# Designing a minibinder against the sheet of a DUF3862 protein

The surface covered by this binder was mostly β-sheet, with an exposed strand edge, a face of small and nonpolar side chains, and a loop at one end. It belonged to a DUF3862 domain-containing protein from Cohnella nanjingensis. All structures and binding outcomes here were computed, and none was measured in an assay.

Target sequence: MVLLTACGSSKGEDAKPSASASVQASQPAGDKDGVTITKEEYGKIESGMTYKEIIEIVGGEGDVLSEAGKKGDKNYASVVMYKGKGGVGASASFVFLNDELQTKSQLGLE

Starting binder, 92 residues: DDIKEFFKLAEKFEKLYEEIEKNGVSFKDLKKLKDILQEMVDVFNRYTGKDLKYEFEFDFSDLKDPKSQLLILLQIEFDKVKMIFQFFFKNN

Predicted complex (target, then binder):
Amino acid sequence: MVLLTACGSSKGEDAKPSASASVQASQPAGDKDGVTITKEEYGKIESGMTYKEIIEIVGGEGDVLSEAGKKGDKNYASVVMYKGKGGVGASASFVFLNDELQTKSQLGLE
Amino acid sequence: DDIKEFFKLAEKFEKLYEEIEKNGVSFKDLKKLKDILQEMVDVFNRYTGKDLKYEFEFDFSDLKDPKSQLLILLQIEFDKVKMIFQFFFKNN
Repeated sequence: MVLLTACGSSKGEDAKPSASASVQASQPAGDKDGVTITKEEYGKIESGMTYKEIIEIVGGEGDVLSEAGKKGDKNYASVVMYKGKGGVGASASFVFLNDELQTKSQLGLE
Repeated sequence: DDIKEFFKLAEKFEKLYEEIEKNGVSFKDLKKLKDILQEMVDVFNRYTGKDLKYEFEFDFSDLKDPKSQLLILLQIEFDKVKMIFQFFFKNN
């Protein structure tokens, strides 16, 4: 029988996003923009948290979409977005001031 | 006529955004933008039968600057809601 979910033996199936998500070469969720946030993780994130703490919860960095001021200054502000688990366009966004979370929002997370 | 309503709301968002850029950002205006965006999500859900969730947790009463960053966040979320609607409309 054709083993459609068989990993290791057949390379052709790597071109399609199948059930073998753990075999993707881009599994460095801790260091890359490809990390996704879940609704559960979003719920753990609270005002006053640092970006580092959020990275630990989500498993990696998000995309810095905007920043103002100089890093390290108390007036430094940024917007960080994560792609999310969910339907098309699922995401969460976080606004920081002086490396403290001020605002969180989510769209379409599951 | 949800399609018409959705794009009318999108136009309303865009006009308010332009006014804010010219006149300066206030928390009152940010709340108006957020409310328009929530209405757009509600129309999307009515039109599609989906349950797209949108949550924006912000204390509009005492945040000290970063109003410019909140404006940028709302613009980003607006663009995503528009894109989701157009994707669904195009494919359904």

The binder's strand paired with the target's edge strand around Lys104 and Gln106, while its third helix lay across the sheet from target Ser66 toward Val88. Each mutant was built from, and compared with, the current lead, initially this starting design.

## The strand pairing and the helix beside it

The first mutant combined Tyr54Phe, Leu70Asn, Glu77Gln and Ile84Ala, and predicted binding was sharply reduced. The original residues had met target Leu107, Thr103, Ser105 and Gly89, respectively, with Glu77 supplying a hydrogen bond. The mutant could not be placed reliably on the target, and no single edit could be blamed.

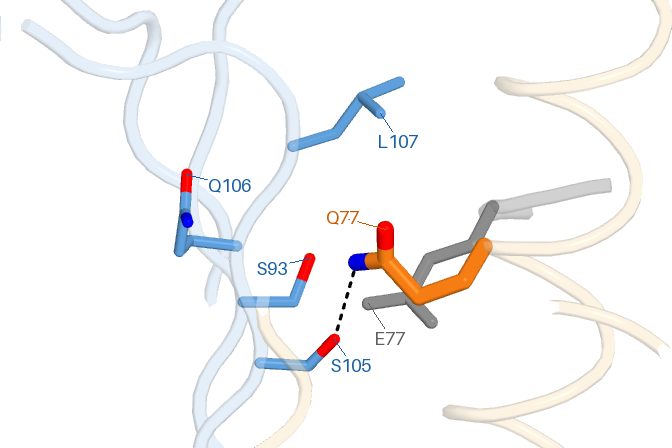
Glu77Gln near target Ser93, Ser105, Gln106 and Leu107, with the old side chain gray, the new one orange and target residues blue. Only one of the repeated predictions is pictured each time, with dashes for its possible hydrogen bonds; the discussion ignores those that don't recur across predictions.

Glu55Tyr, in the binder's strand, greatly reduced predicted binding. Glutamate had rested against target Gln106 and hydrogen-bonded to it backbone to backbone. No trustworthy complex emerged with tyrosine. It could in principle make the same backbone bond, so the lost charge or added bulk was the likelier cause.

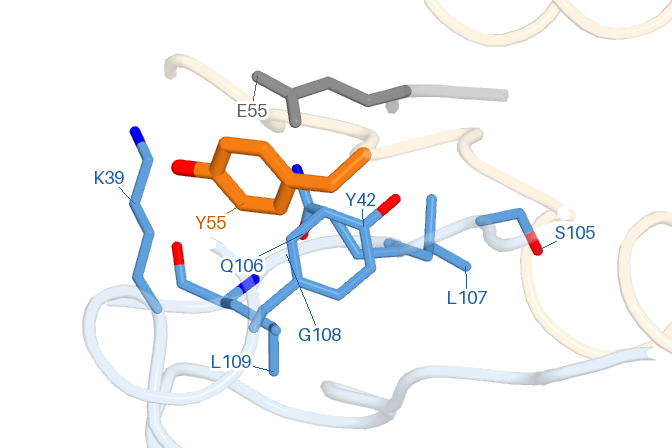
Glu55Tyr laid onto the earlier pose, near target Lys39, Tyr42 and Gln106.

With Phe58Met, farther along the strand, predicted binding improved. The phenylalanine had only grazed target Thr103, whereas methionine settled against it, perhaps because a flexible chain could follow the surface better than a rigid ring. This mutant became the current lead.

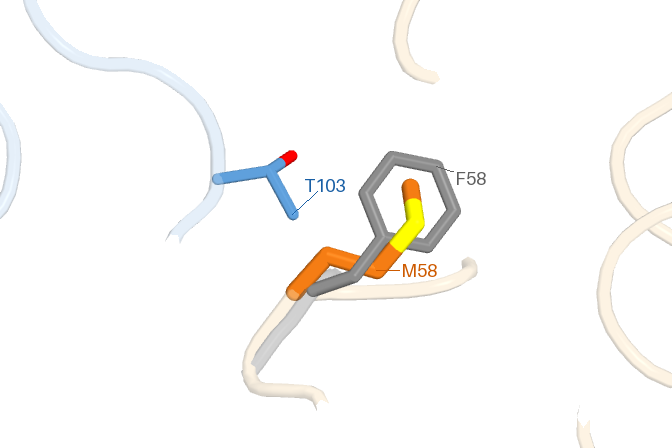
Phe58Met beside target Thr103.

Phe56His reduced predicted binding. The strand's phenylalanine had spanned target Thr103 and Ser105, but histidine reached only Ser105, and binder Met58 lost its hold on Thr103 too. The smaller, more polar ring apparently covered this patch less well.

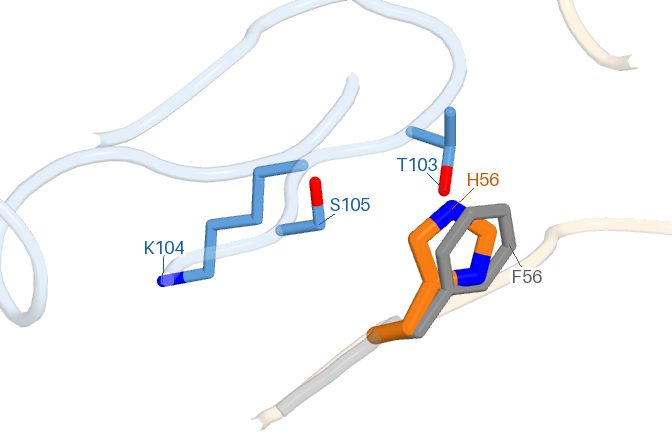
Phe56His beside target Thr103, Lys104 and Ser105.

Predicted binding was reduced by Leu70Phe, in the helix. The ring kept leucine's contacts with target Val95 and Thr103 and added Gln102, but a salt bridge present in the current lead, from binder Glu55 to target Lys39, disappeared. The extra bulk may have nudged the binder enough to cost more than it gained.

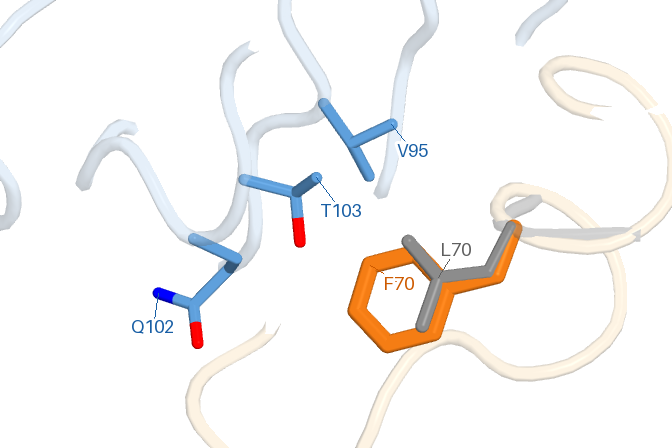
Leu70Phe among target Val95, Gln102 and Thr103.

Pairing Gln69Ala with Glu77Lys reduced predicted binding severely and left the complex uncertain. Binder Gln69 had hydrogen-bonded to target Ser66 and lain against Ala77 and Val79, while binder Glu77 had hydrogen-bonded to target Ser105. Alanine offers little reach and lysine reverses the charge, so either helix edit could have been responsible.

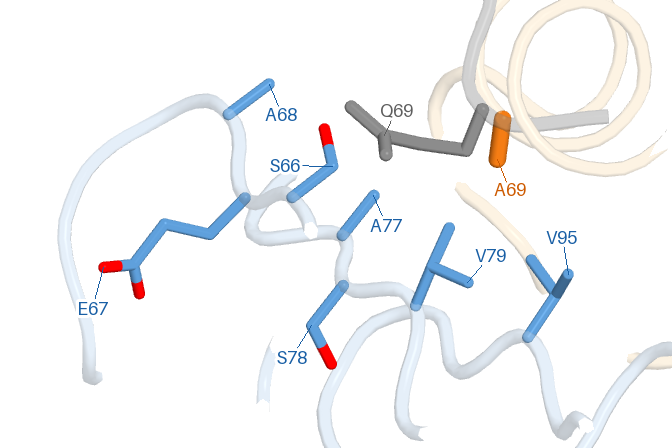
Gln69Ala laid onto the earlier pose, near target Ser66, Ala77 and Val79.

A large reduction in predicted binding followed Glu55Lys, Met58Leu, Leu70Pro and Leu73Ile, made together. No dependable pose was found. Lysine replaced the acidic partner of target Lys39, and the other edits altered side chains that had covered target Thr103 and Val95. Proline also tends to disrupt a helix, though its share of the damage was not isolated.

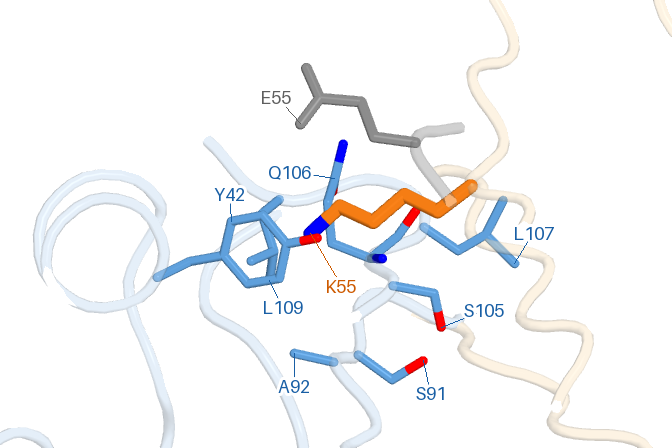
Glu55Lys laid onto the earlier pose, near target Tyr42, Ser105 and Gln106.

Glu55Arg alone reduced predicted binding. The residue still hydrogen-bonded to target Gln106 and gained a backbone bond with Gly108, but the salt bridge to Lys39 gave way to a close approach of like charges. Together with the tyrosine and lysine mutants, this suggested that the position preferred an acid.

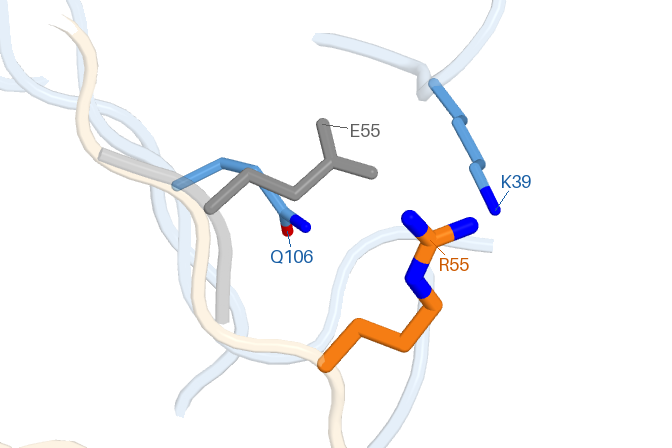
Glu55Arg near target Lys39 and Gln106, with the old binder laid onto the new pose.

## The sheet face and the connecting loop

Ile76Tyr improved predicted binding and gave a new current lead. From the helix, isoleucine had touched target Leu65, while the longer tyrosine reached Met81 as well. Binder Leu73 also gained contacts with target Val79 and Ser93, and binder Lys80 with Gly89. A broad ring seemed well suited to the nonpolar patch formed by leucine and methionine.

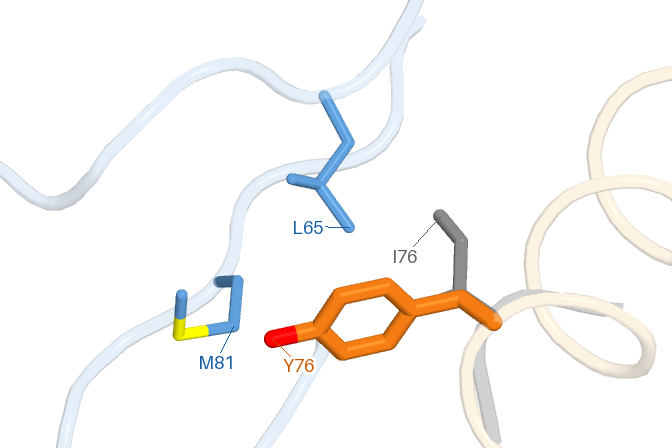
Ile76Tyr against target Leu65 and Met81.

Asp59Glu, Asp62Asn and Glu77Asp together improved predicted binding, and all were carried forward. In the binder's loop, Asp59 had merely brushed target Gln102, but the longer Glu59 hydrogen-bonded to Ser47. Binder position 62, previously without a lasting partner, now hydrogen-bonded to Gln102, and the shorter acid at 77 kept its bond to Ser105.

Elsewhere, binder Lys53 gained a hydrogen bond to target Gln106 and binder Ile84 reached Leu107. The bond from binder Glu57 to target Tyr42 was lost, along with the recent Val79 and Gly89 contacts. The new polar links may have outweighed these losses, but the credit belonged to the group.

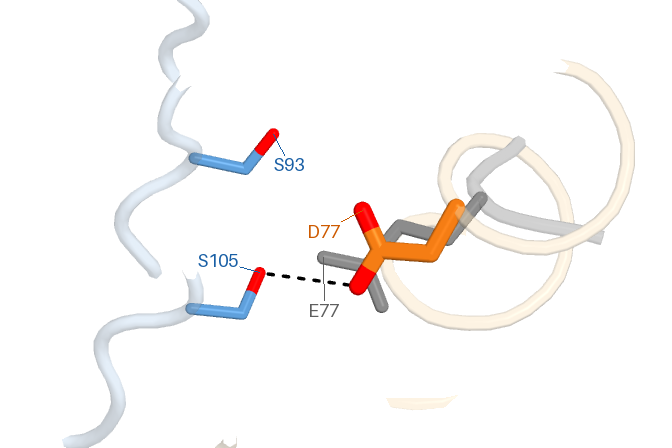
Glu77Asp near target Ser93 and Ser105.

## Around target Leu107 and Val88

Val81Phe, in the helix, strongly reduced predicted binding. Both side chains touched target Leu107, so the contacts did not explain the drop. One possibility was that the ring crowded a space better fitted to valine.

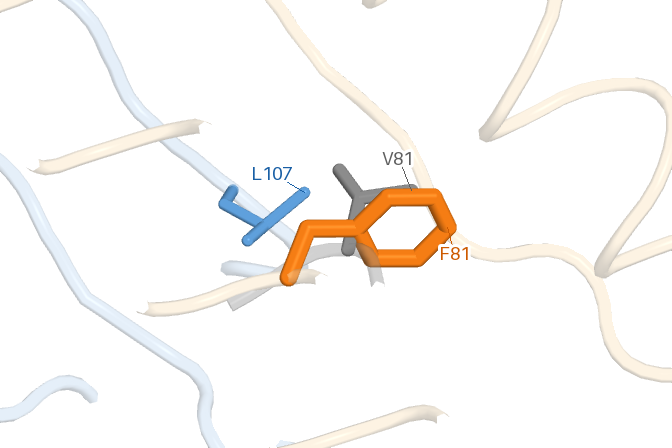
Val81Phe beside target Leu107.

Predicted binding improved with Ile84Ala, which joined the current lead. Isoleucine had leaned on target Gly89 and Leu107, whereas alanine only skimmed Val88. However, binder Lys80 now reached target Gly89 and Ser91, and binder Leu73 reached Phe94. Removing bulk may have let the helix seat better, a benefit that could not be seen in the first mutant, which shared this edit.

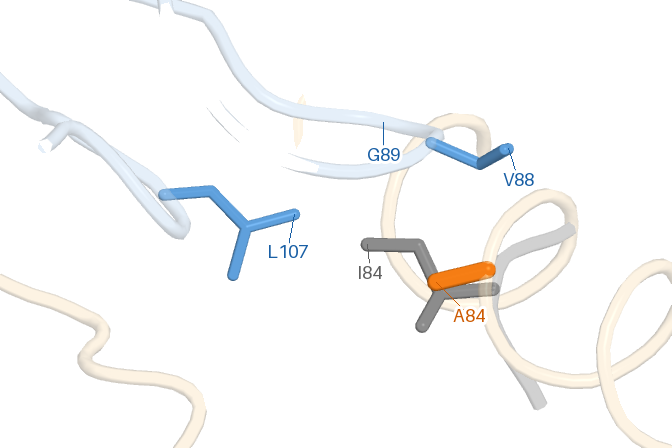
Ile84Ala near target Val88, Gly89 and Leu107.

The combination of Leu52Ala and Phe87Thr reduced predicted binding. In the loop before the binder's strand, Leu52 had covered target Leu107 and Gly108, and alanine held neither. Binder Thr87 still met target Val88. Although binder Tyr54 picked up contacts around target Val88 and Gly108, backbone hydrogen bonds from binder Lys53 and Glu55 to the edge strand vanished. Leucine may have secured that end of the pairing, but it was not changed alone.

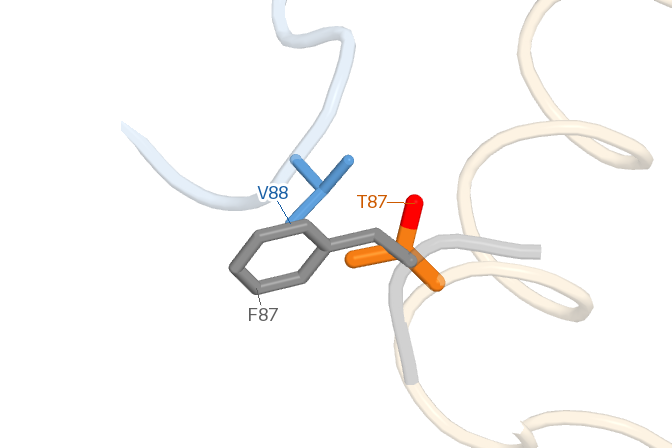
Phe87Thr beside target Val88.

On its own, Tyr54Phe caused a steep reduction in predicted binding. The ring stayed against target Leu107, and binder Glu55 and Leu73 gained contacts with Ser105. Meanwhile, binder Lys53 lost a hydrogen bond to target Gln106, Pro66 lost Ala77, and Leu73 lost Phe94. These shifts did not clearly explain why a hydroxyl mattered so much, but the edit may also have contributed to the first mutant's result.

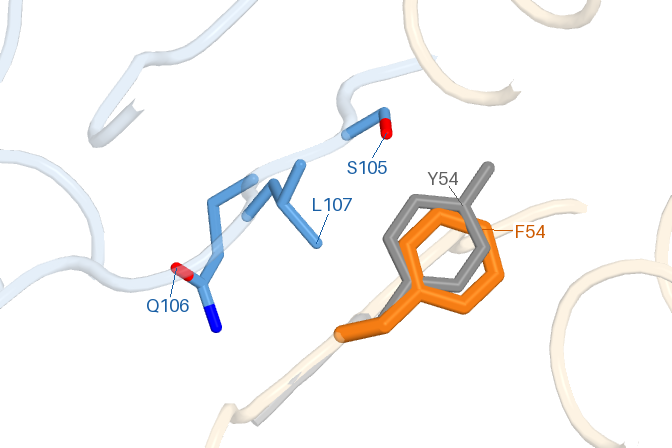
Tyr54Phe near target Ser105, Gln106 and Leu107.

Met58Leu with Phe87Tyr left predicted binding essentially unchanged, and neither was adopted. Leucine took over methionine's contact with target Thr103, and tyrosine took over phenylalanine's with Val88. Both sites seemed to tolerate a similar side chain, although opposing effects could have cancelled.

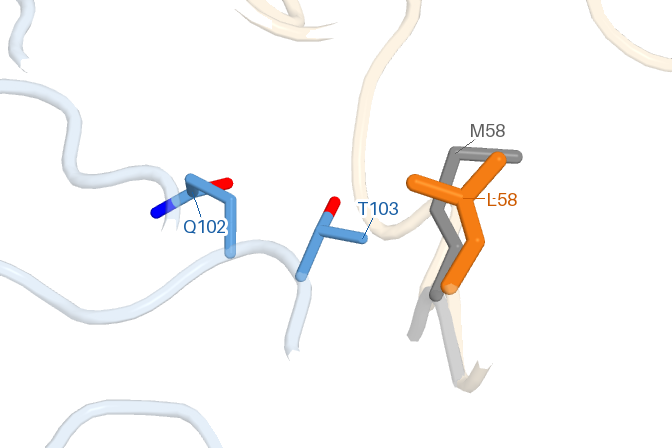
Met58Leu near target Gln102 and Thr103.

## The helix over target Val95 and Ser91

Predicted binding was improved by Asp65Lys, Gln69Met, Leu70Val and Phe89Leu, and this mutant became the current lead. Binder Asp65 had hardly reached target Gln102, but lysine hydrogen-bonded to it, including its backbone, and binder Pro66 gained contact with it too. Binder Met69 gave up glutamine's hydrogen bond to target Ser66, instead lying against that serine and Glu67 while keeping Ala77, Ser78, Val79 and Val95.

Binder Val70 retained target Val95 but not Thr103, and binder position 89 stayed off the interface. Methionine plausibly suited the largely nonpolar surface beneath it, though the edits' effects could not be separated.

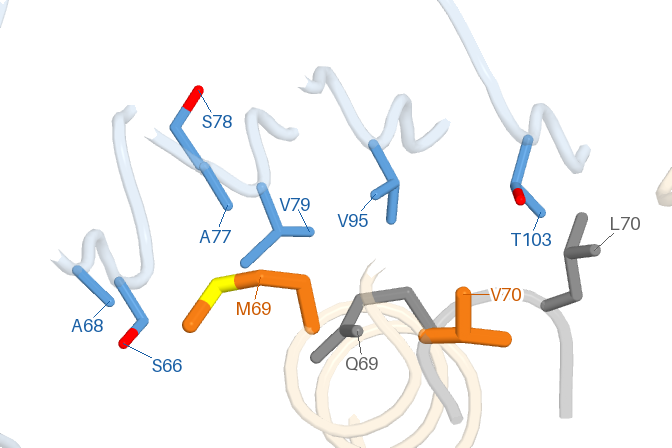
Gln69Met and Leu70Val near target Ser66, Ala77, Val79, Val95 and Thr103.

Pro66Thr and Lys80Asn also improved predicted binding, and both were kept. Binder Thr66 retained proline's contacts with target Val95, Leu97 and Gln102 but released Ala77. Binder Asn80 stayed against target Gly89 and added a hydrogen bond to Ser91, a natural partner for a short amide. Binder Glu59 gained a backbone bond with target Gln102 and binder Leu52 touched Gly108, while Val70 left Val95. The added hydrogen bonds offered a plausible explanation for the pair's gain.

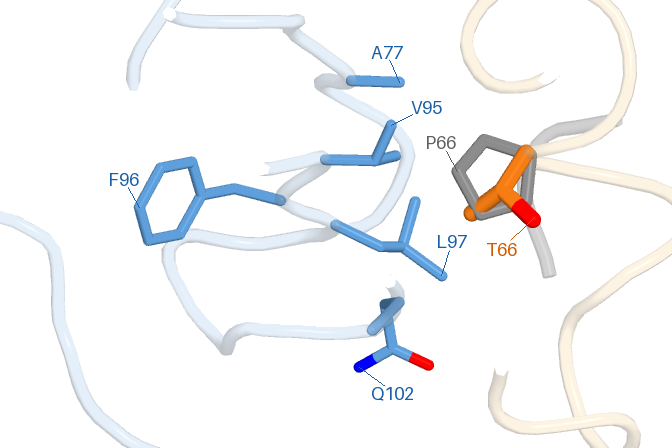
Pro66Thr near target Ala77, Val95, Leu97 and Gln102.

## The whole interface

That mutant was the best overall, with a confidently modelled interface and predicted binding greatly improved over the start.

Final binder: DDIKEFFKLAEKFEKLYEEIEKNGVSFKDLKKLKDILQEMVDVFNRYTGKDLKYEFEMEFSNLKKTKSMVLILLQYDFDNVKMAFQFFLKNN

It carried Phe58Met, Asp59Glu, Asp62Asn, Asp65Lys, Pro66Thr, Gln69Met, Leu70Val, Ile76Tyr, Glu77Asp, Lys80Asn, Ile84Ala and Phe89Leu. In the finished model, binder Lys65 hydrogen-bonded to target Asn75, and binder Val70 rested on target Thr103.

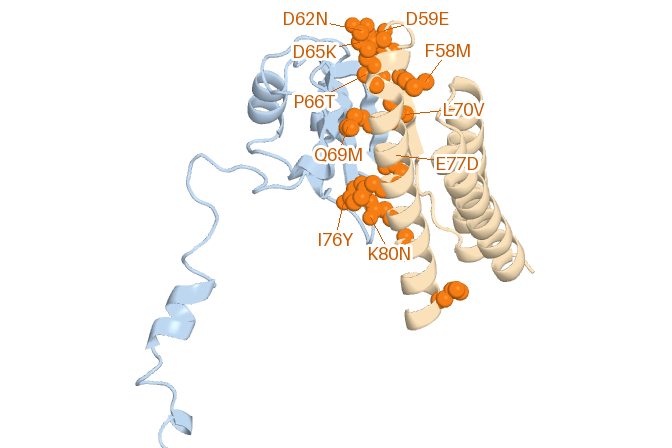
The final complex, with the target pale blue, the binder pale orange and side chains that differ from the start as orange spheres.

The predictions favored a binder whose backbone paired with the target's edge from Gln102 to Gly108. Along that strand, they favored tyrosine at binder position 54 against target Leu107, glutamate at 55 facing Lys39, and phenylalanine at 56 and a flexible nonpolar residue at 58 over Thr103.

On the helix, they favored a broad aromatic at binder position 76 over target Leu65 and Met81, but small side chains at 81 and 84. With support only from combined edits, they also favored leucine at 52, methionine at 69 across the sheet, and polar residues at 59, 62, 77 and 80 to meet target Ser47, Gln102, Ser105 and Ser91.

The changes to avoid, by these predictions, were a positive charge or tyrosine at binder position 55, loss of the hydroxyl at 54, histidine at 56, and phenylalanine at 70 or 81.